User: What surface does this minibinder cover on its target, an acyl-ACP thioesterase from Spirochaetales?

Target: MIFEAKYTPVLEDYSRNGKLSPTAILKILENAGSRHSESAGDSILQGCRDGHGWVLTDWRLEILEYPAYRENIRTETWPEAGKIIFGTTRNFLMYDDKGKNVVKASTKWVRLDLNTGRPVKIEPELMEKYHPDEKKIFEDGKMPKITEPESWTAEKTIQLRRSDIDFNNHLHNLCYLDFALDMLPEPVYAECAFKSIRISYKSAVKEGETIIAKYAPVEGKHVVGIFGGDGSLKTLVELE

Starting binder: SSLLDSLTGDQLAIFEAGNGRNEKADKVLQKAKAAYTDEQLRQAIADILRSHFPEGPNALDDDDVEYMVDEIMDYLD

Structure prediction before any mutation:
Amino acid sequence: MIFEAKYTPVLEDYSRNGKLSPTAILKILENAGSRHSESAGDSILQGCRDGHGWVLTDWRLEILEYPAYRENIRTETWPEAGKIIFGTTRNFLMYDDKGKNVVKASTKWVRLDLNTGRPVKIEPELMEKYHPDEKKIFEDGKMPKITEPESWTAEKTIQLRRSDIDFNNHLHNLCYLDFALDMLPEPVYAECAFKSIRISYKSAVKEGETIIAKYAPVEGKHVVGIFGGDGSLKTLVELE
Amino acid sequence: SSLLDSLTGDQLAIFEAGNGRNEKADKVLQKAKAAYTDEQLRQAIADILRSHFPEGPNALDDDDVEYMVDEIMDYLD
Repeated sequence: MIFEAKYTPVLEDYSRNGKLSPTAILKILENAGSRHSESAGDSILQGCRDGHGWVLTDWRLEILEYPAYRENIRTETWPEAGKIIFGTTRNFLMYDDKGKNVVKASTKWVRLDLNTGRPVKIEPELMEKYHPDEKKIFEDGKMPKITEPESWTAEKTIQLRRSDIDFNNHLHNLCYLDFALDMLPEPVYAECAFKSIRISYKSAVKEGETIIAKYAPVEGKHVVGIFGGDGSLKTLVELE
Repeated sequence: SSLLDSLTGDQLAIFEAGNGRNEKADKVLQKAKAAYTDEQLRQAIADILRSHFPEGPNALDDDDVEYMVDEIMDYLD
């Protein structure tokens, strides 16, 4: 089923240039997906009771146009029909007030046992609650590989706030994009005209962990790595 | 098979293989791709997948295994 969600942006959603920020776009899409899960009877609370959970592993965003100040947002979202074993794809389309498609996005999700962290095969009955749709957003059906740079040109230690941690004791997925944006050179940050954003969540950051963000330009793209204090890579973000 | 020992011993490594969530597993598979024919590598990956998901609610049937092998091989190209 293609699920529809409407959203009226609030002041905090806008960047300095008067357009929706990249983080606000991600937030709106994530919340539309969450509302669909709730309507399908597969809420986060229900997953906690069953001992299984959905884990977001990847974003692929194409931003055709940044919605302007005071535009209402309409989002369509659906899980993609097809072969499903341990993971699924959820697609998104975002429309402005004029009905123009302004964002295309896809996410990958895996089903895990919350106690062991190991993959759990997705029961067909679970996916039937969503009524998956055949419609595809990206013709190639892929999550593009993020090429890790050979060396980093800048780094910054990040101090987590208590509010950065979600009820699963993990850093909120939205925070990784914010940390990545803050690593960008000022002219790139200020222009805020990214056409594509790719996020690969490799492992979760937990409360109390030290994190280090590292930046490098790569062939016309901007790559940010989010690392733990032990040097392990937690997340890669690629912006173009 | 010795090139793939780390994947044989670690269910998460083979599960994360081919999609960039496990750099160590991806490097192992790239080395194996240089050393094996595609058919040899496909069979080795299939055997590893079956060994990690042999029975019960998480068991992989032949169609599941073929699908997952295709996904991994496609990522390595």

Model: It lies across several strands and loops, covering a hydrophobic patch at target I85, F86, V110 and P119, bordered by basic residues such as K83, R118, K121 and K202. All structures and binding effects here are computed; no binder has been made or tested. Each round edits the parent, the best binder so far.

User: Round 1 makes P57Y, A59S and D64W. What do the old residues touch?

Model: Binder P57 grazes target K121, and A59's backbone hydrogen-bonds to it. D64 forms salt bridges with target K83 and K121 and rests on I85. The variant is predicted to bind worse. W64 keeps only I85, S59 loses the hydrogen bond, and the binder shifts. Removing an acid from between two lysines probably contributes.

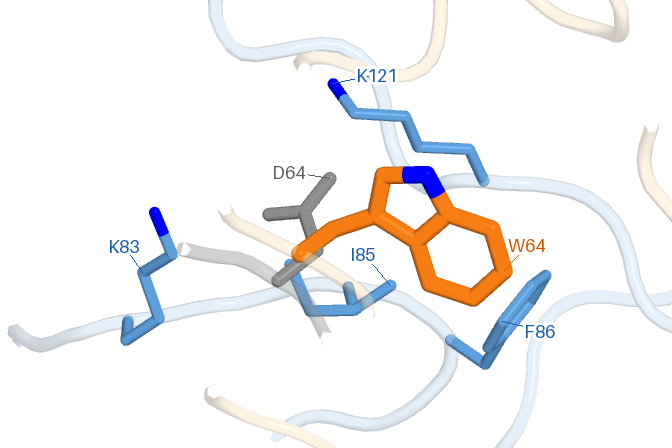
D64W near target K83, I85 and K121, with the old side chain gray, the new one orange and target residues blue. Each close-up shows one of several predicted models, with close polar atoms joined by dashes; the text goes by what most predictions agree on, which may be fewer bonds.

User: Round 2 tries G20N and L60K. Binder G20's backbone hydrogen-bonds to target K202, and L60 lies against target F86.

Model: Predicted binding is worse. N20 hydrogen-bonds to target S200, but K60 finds no steady partner and the pose moves. A charged side chain likely makes a poor substitute for leucine against an aromatic ring.

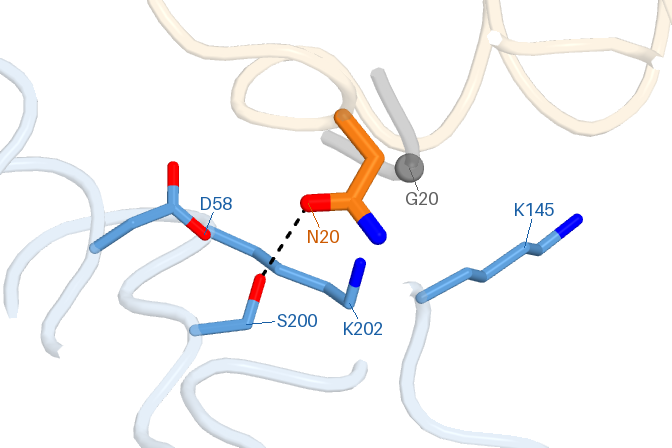
G20N beside target S200 and K202.

User: What about Q11L and R21Y in round 3? Binder Q11 hydrogen-bonds to target R118, and R21 leans on target T57.

Model: This pair is also predicted to bind worse. L11 loses contact, Y21 only brushes target K202, and binder G20's hydrogen bond disappears as the pose shifts. Leucine's side chain cannot hydrogen-bond, which may be part of the cost.

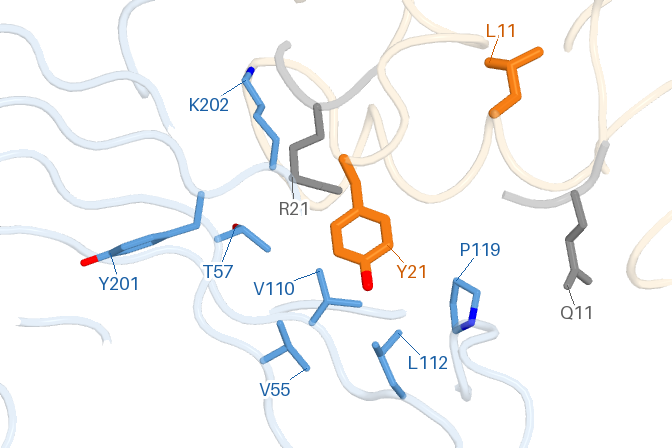
R21Y and Q11L with target T57, P119 and K202.

User: Round 4 brings E23P and Q43E. Binder E23 sits near the like charge of target E148, while Q43 is off the interface.

Model: Predicted binding stays about the same, so the parent is kept. Neither new residue makes steady contact, and removing the repulsion brings no evident gain.

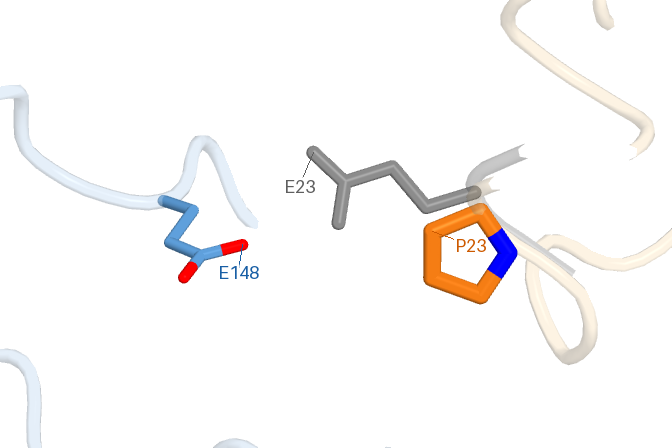
E23P near target E148.

User: Round 5 is N58W with A59V. Binder N58 hydrogen-bonds to target K121's backbone, and A59 bonds to K121 through its own backbone.

Model: The variant is predicted to bind better, and both edits enter the parent. V59 keeps the backbone bond, while W58 merely grazes K121. The binder shifts: its D10 gains a salt bridge with target R118 and meets P119, while its Q11 leaves R118 and its F15 leaves target F86 and V110. Round 1 shows a similar shift, so these contacts alone don't explain the gain.

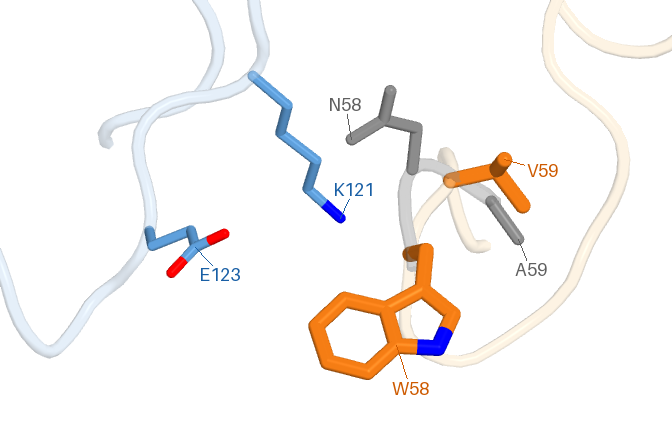
N58W and A59V near target K121 and E123.

User: Round 6 combines E23P, P54A and V59R. Binder E23 now grazes target L233, P54 has no steady partner, and V59 bonds to target K121.

Model: The prediction is far worse binding, with no reliable placement of the binder. An arginine beside K121 could be repelled, though that is only an inference.

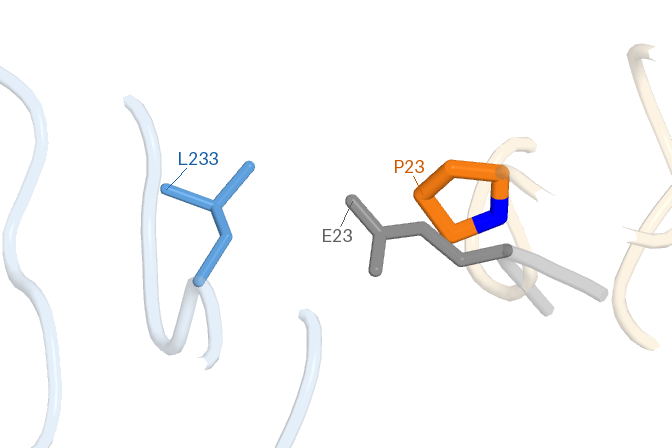
E23P near target L233.

User: And I14P, E23R and F53Y in round 7? Binder I14 contacts target L112 and P119, E23 grazes L233, and F53 rests on F86.

Model: Together they are predicted to bind worse. R23 gains a salt bridge with target E148 and Y53 stays on F86, but P14 loses L112. Proline may disturb the first helix enough to outweigh the new charge pair.

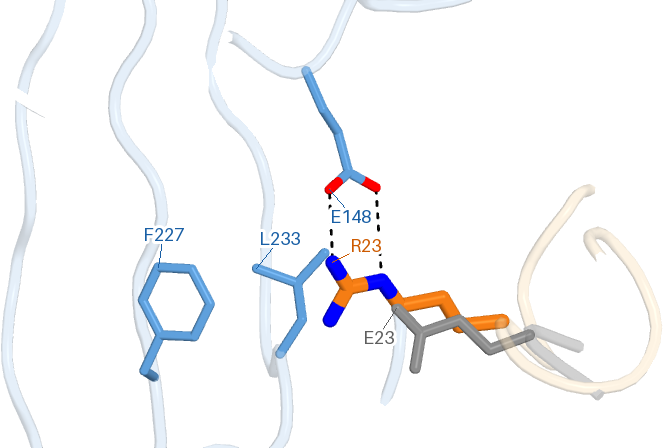
E23R with target E148 and L233.

User: Round 8 makes F53Y, L60F and D63N. Binder F53 and L60 both touch target F86, and D63 brushes target K83.

Model: Modelled binding is far worse. F60 still meets F86 and N63 still brushes K83, but Y53 loses contact. Since tyrosine keeps that contact in round 7, the larger residue at 60 may be crowding it out.

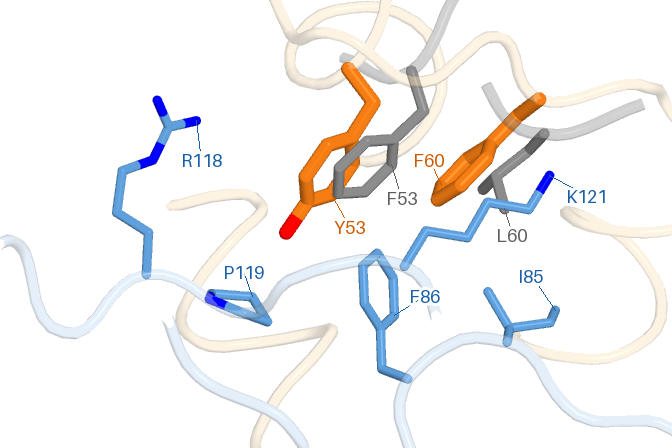
L60F and F53Y around target I85, F86 and P119.

User: Round 9 has N22D, E23P and W58N. Binder N22 has no steady contact, E23 grazes target L233, and W58 grazes target K121.

Model: This design is predicted to bind better and becomes the parent, with all three edits. The restored N58 touches target F86 and hydrogen-bonds to the backbones of P119 and K121. P23 settles against target K202, which D22 brushes. Asparagine's amide plausibly suits that exposed backbone better than tryptophan does, but no edit is isolated.

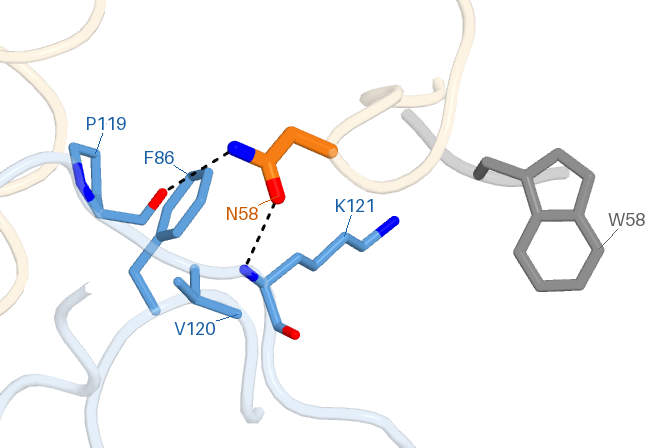
W58N beside target F86, P119 and K121.

User: Round 10 tries A17F and F53L. Binder A17 sits against target F86 and V110, and F53 against F86.

Model: They are predicted to bind far worse. L53 retains F86, and F17 spreads over target G87, T88 and K108 to V110. However, binder I14 loses target L112, and binder N19 loses target D58. The ring may prop the helix away despite its extra contacts.

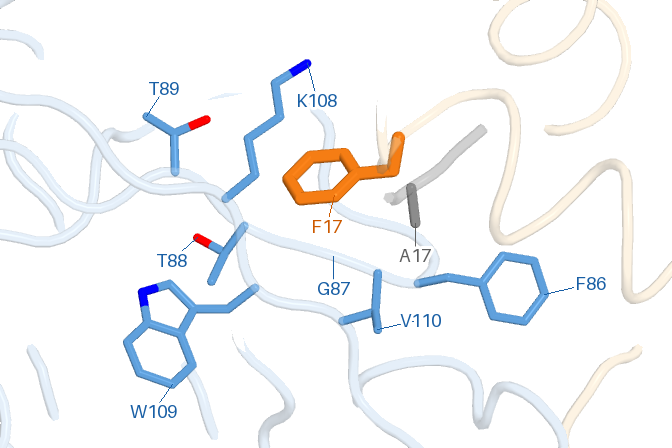
A17F among target F86, G87, K108 and V110.

User: Round 11 makes A44E, P54A and M68L. Of these, only binder M68 has steady contacts, with target I85 and F86.

Model: Little changes in predicted binding, and the parent stays. L68 covers the same pair, suggesting that either hydrophobic side chain serves. E44 and A54 remain off the interface.

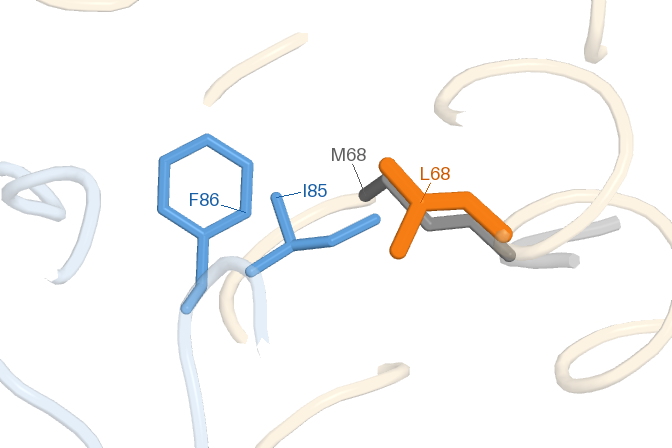
M68L against target I85 and F86.

User: What of D64Y and D74Y in round 12? Binder D64 pairs with target K83 and K121 and touches I85, while D74 pairs with target K142.

Model: Binding is predicted to be far worse, and no dependable pose emerges. Neither tyrosine supplies a negative charge, so lost salt bridges are a likely cause, consistent with D64W in round 1.

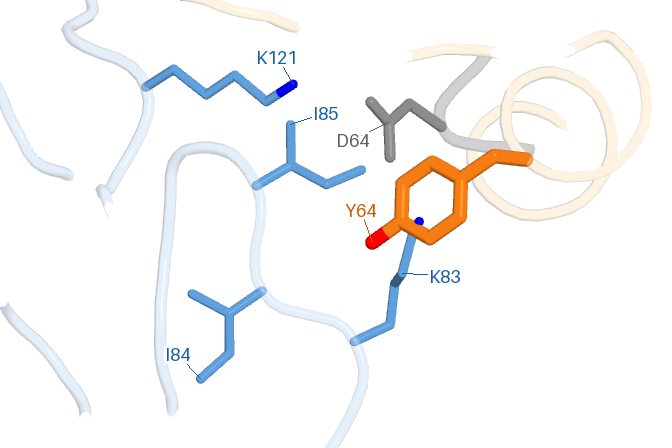
D64Y near target K83, I85 and K121.

User: Round 13 combines I14F, G18P and N19K. Binder I14 touches target L112 and P119, G18 skims T57, D58 and V110, and N19 hydrogen-bonds to target D58 and M143's backbone.

Model: The variant is predicted to bind far worse, and its position is uncertain. Extra bulk, a helix-bending proline or the loss of asparagine's hydrogen bonds could each be responsible.

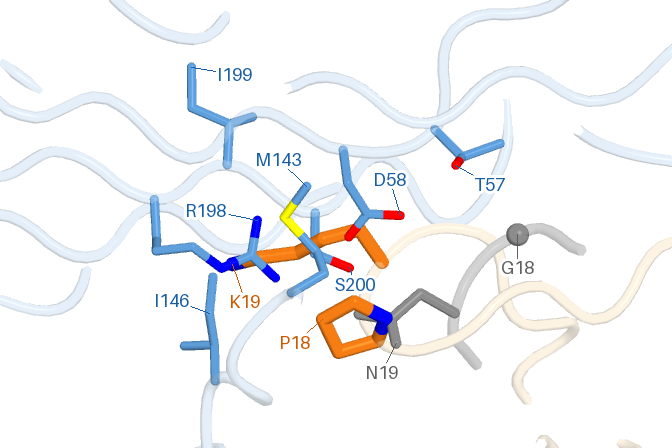
N19K and G18P near target T57, D58 and M143.

User: Round 14 is A17I, R21Q and D63M. Binder A17 touches target F86 and V110, R21 bonds to Y201's backbone and leans on K202, and D63 brushes K83.

Model: Predicted binding is far worse. Q21 hydrogen-bonds to target T57 and S200 instead, and I17 adds target G87. Yet the contacts with target L112 and D58 vanish as in round 10, again suggesting little room at binder position 17.

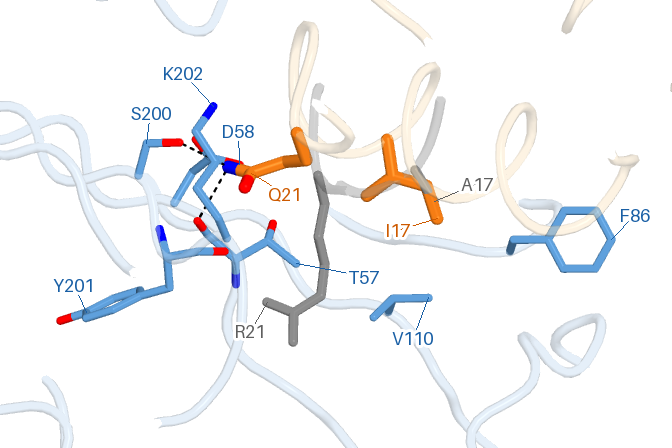
R21Q and A17I with target T57, F86, V110 and S200.

User: Round 15 tries E16A, R21H and D22S. Binder E16 grazes target K108, R21 engages Y201 and K202, and D22 grazes K202.

Model: This one is predicted to bind about as well as the parent, which is retained. H21 preserves both contacts and adds target T57, so histidine can apparently stand in for arginine. S22 gives up only a marginal contact.

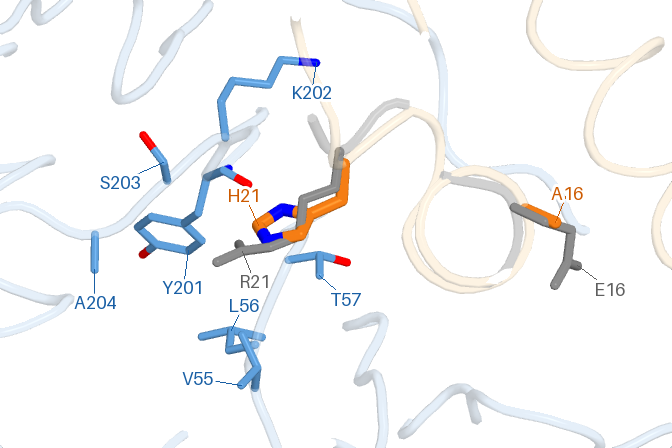
R21H and E16A with target T57, Y201 and K202.

User: Round 16 makes E16I, A17S and L60P. Binder E16 grazes target K108, A17 touches F86 and V110, and L60 touches F86.

Model: These are predicted to bind far worse. P60 still meets F86, but S17 only skims the patch, and binder I14, N19 and N58 all lose contacts. Alanine's small, nonpolar side chain may fit best at 17, though proline could also distort the loop at 60.

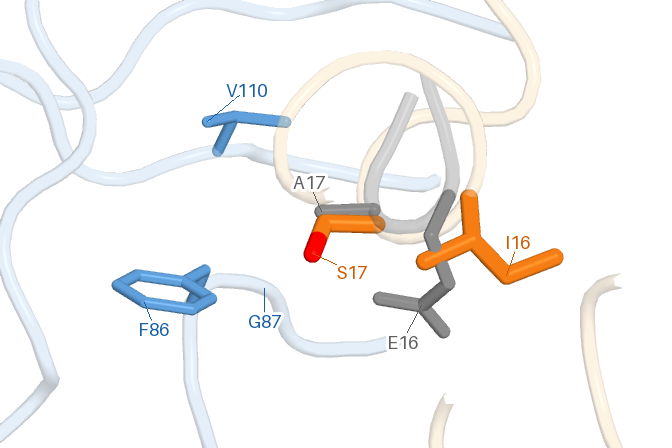
A17S and E16I near target F86, G87 and V110.

User: Round 17 has R21S, D22H and Y75T. Binder R21 engages target Y201 and K202, D22 grazes K202, and Y75 lies against K145.

Model: The outcome is far worse predicted binding, without a trustworthy pose. The shorter residues at 21 and 75 may fail to reach their partners, but there are no modelled contacts to confirm it.

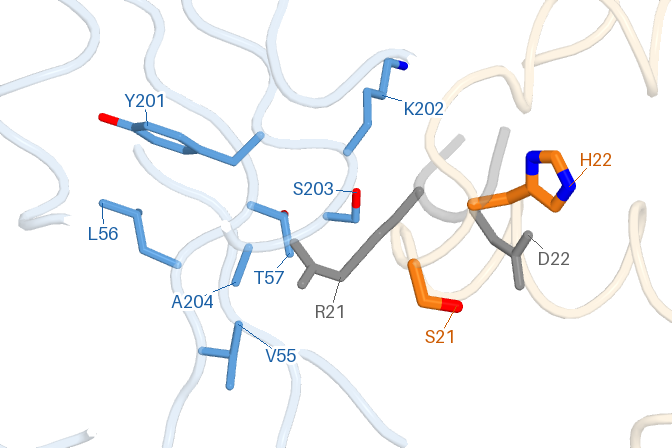
R21S and D22H near target T57, Y201 and K202.

User: Which design comes out best?

Model: The round 9 design, which differs from the start by N22D, E23P and A59V. It is predicted to bind far better than the start, with a confidently modelled interface.

Final binder: SSLLDSLTGDQLAIFEAGNGRDPKADKVLQKAKAAYTDEQLRQAIADILRSHFPEGPNVLDDDDVEYMVDEIMDYLD

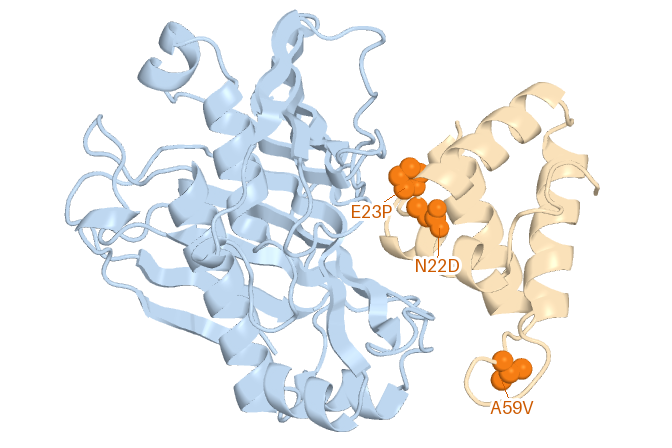
The final complex, with the target pale blue, the binder pale orange and side chains that differ from the start as orange spheres.

User: What does this target want from a binder?

Model: The predictions favor close hydrophobic cover of target I85, F86, V110, L112 and P119. The binder supplies it with small A13 and A17, aliphatic I14 and L60, aromatic F53 and Y67, and methionine or leucine at 68.

Around that patch, they favor acids facing basic residues: binder D10 with target R118, D64 with K83 and K121, and D74 with K142. Binder N19 hydrogen-bonds to target D58 and M143, N58 and V59's backbone hold target K121, and arginine or histidine at 21 reaches target Y201. Binder P23 and Y75 rest on target K202 and K145.

Since edits come in groups, the cautions are inferences. The predictions disfavor replacing binder A17, F53 or L60, putting proline in the first helix, and trading the acids at 64 and 74 for aromatics. New contacts seem to offer little when established ones are lost.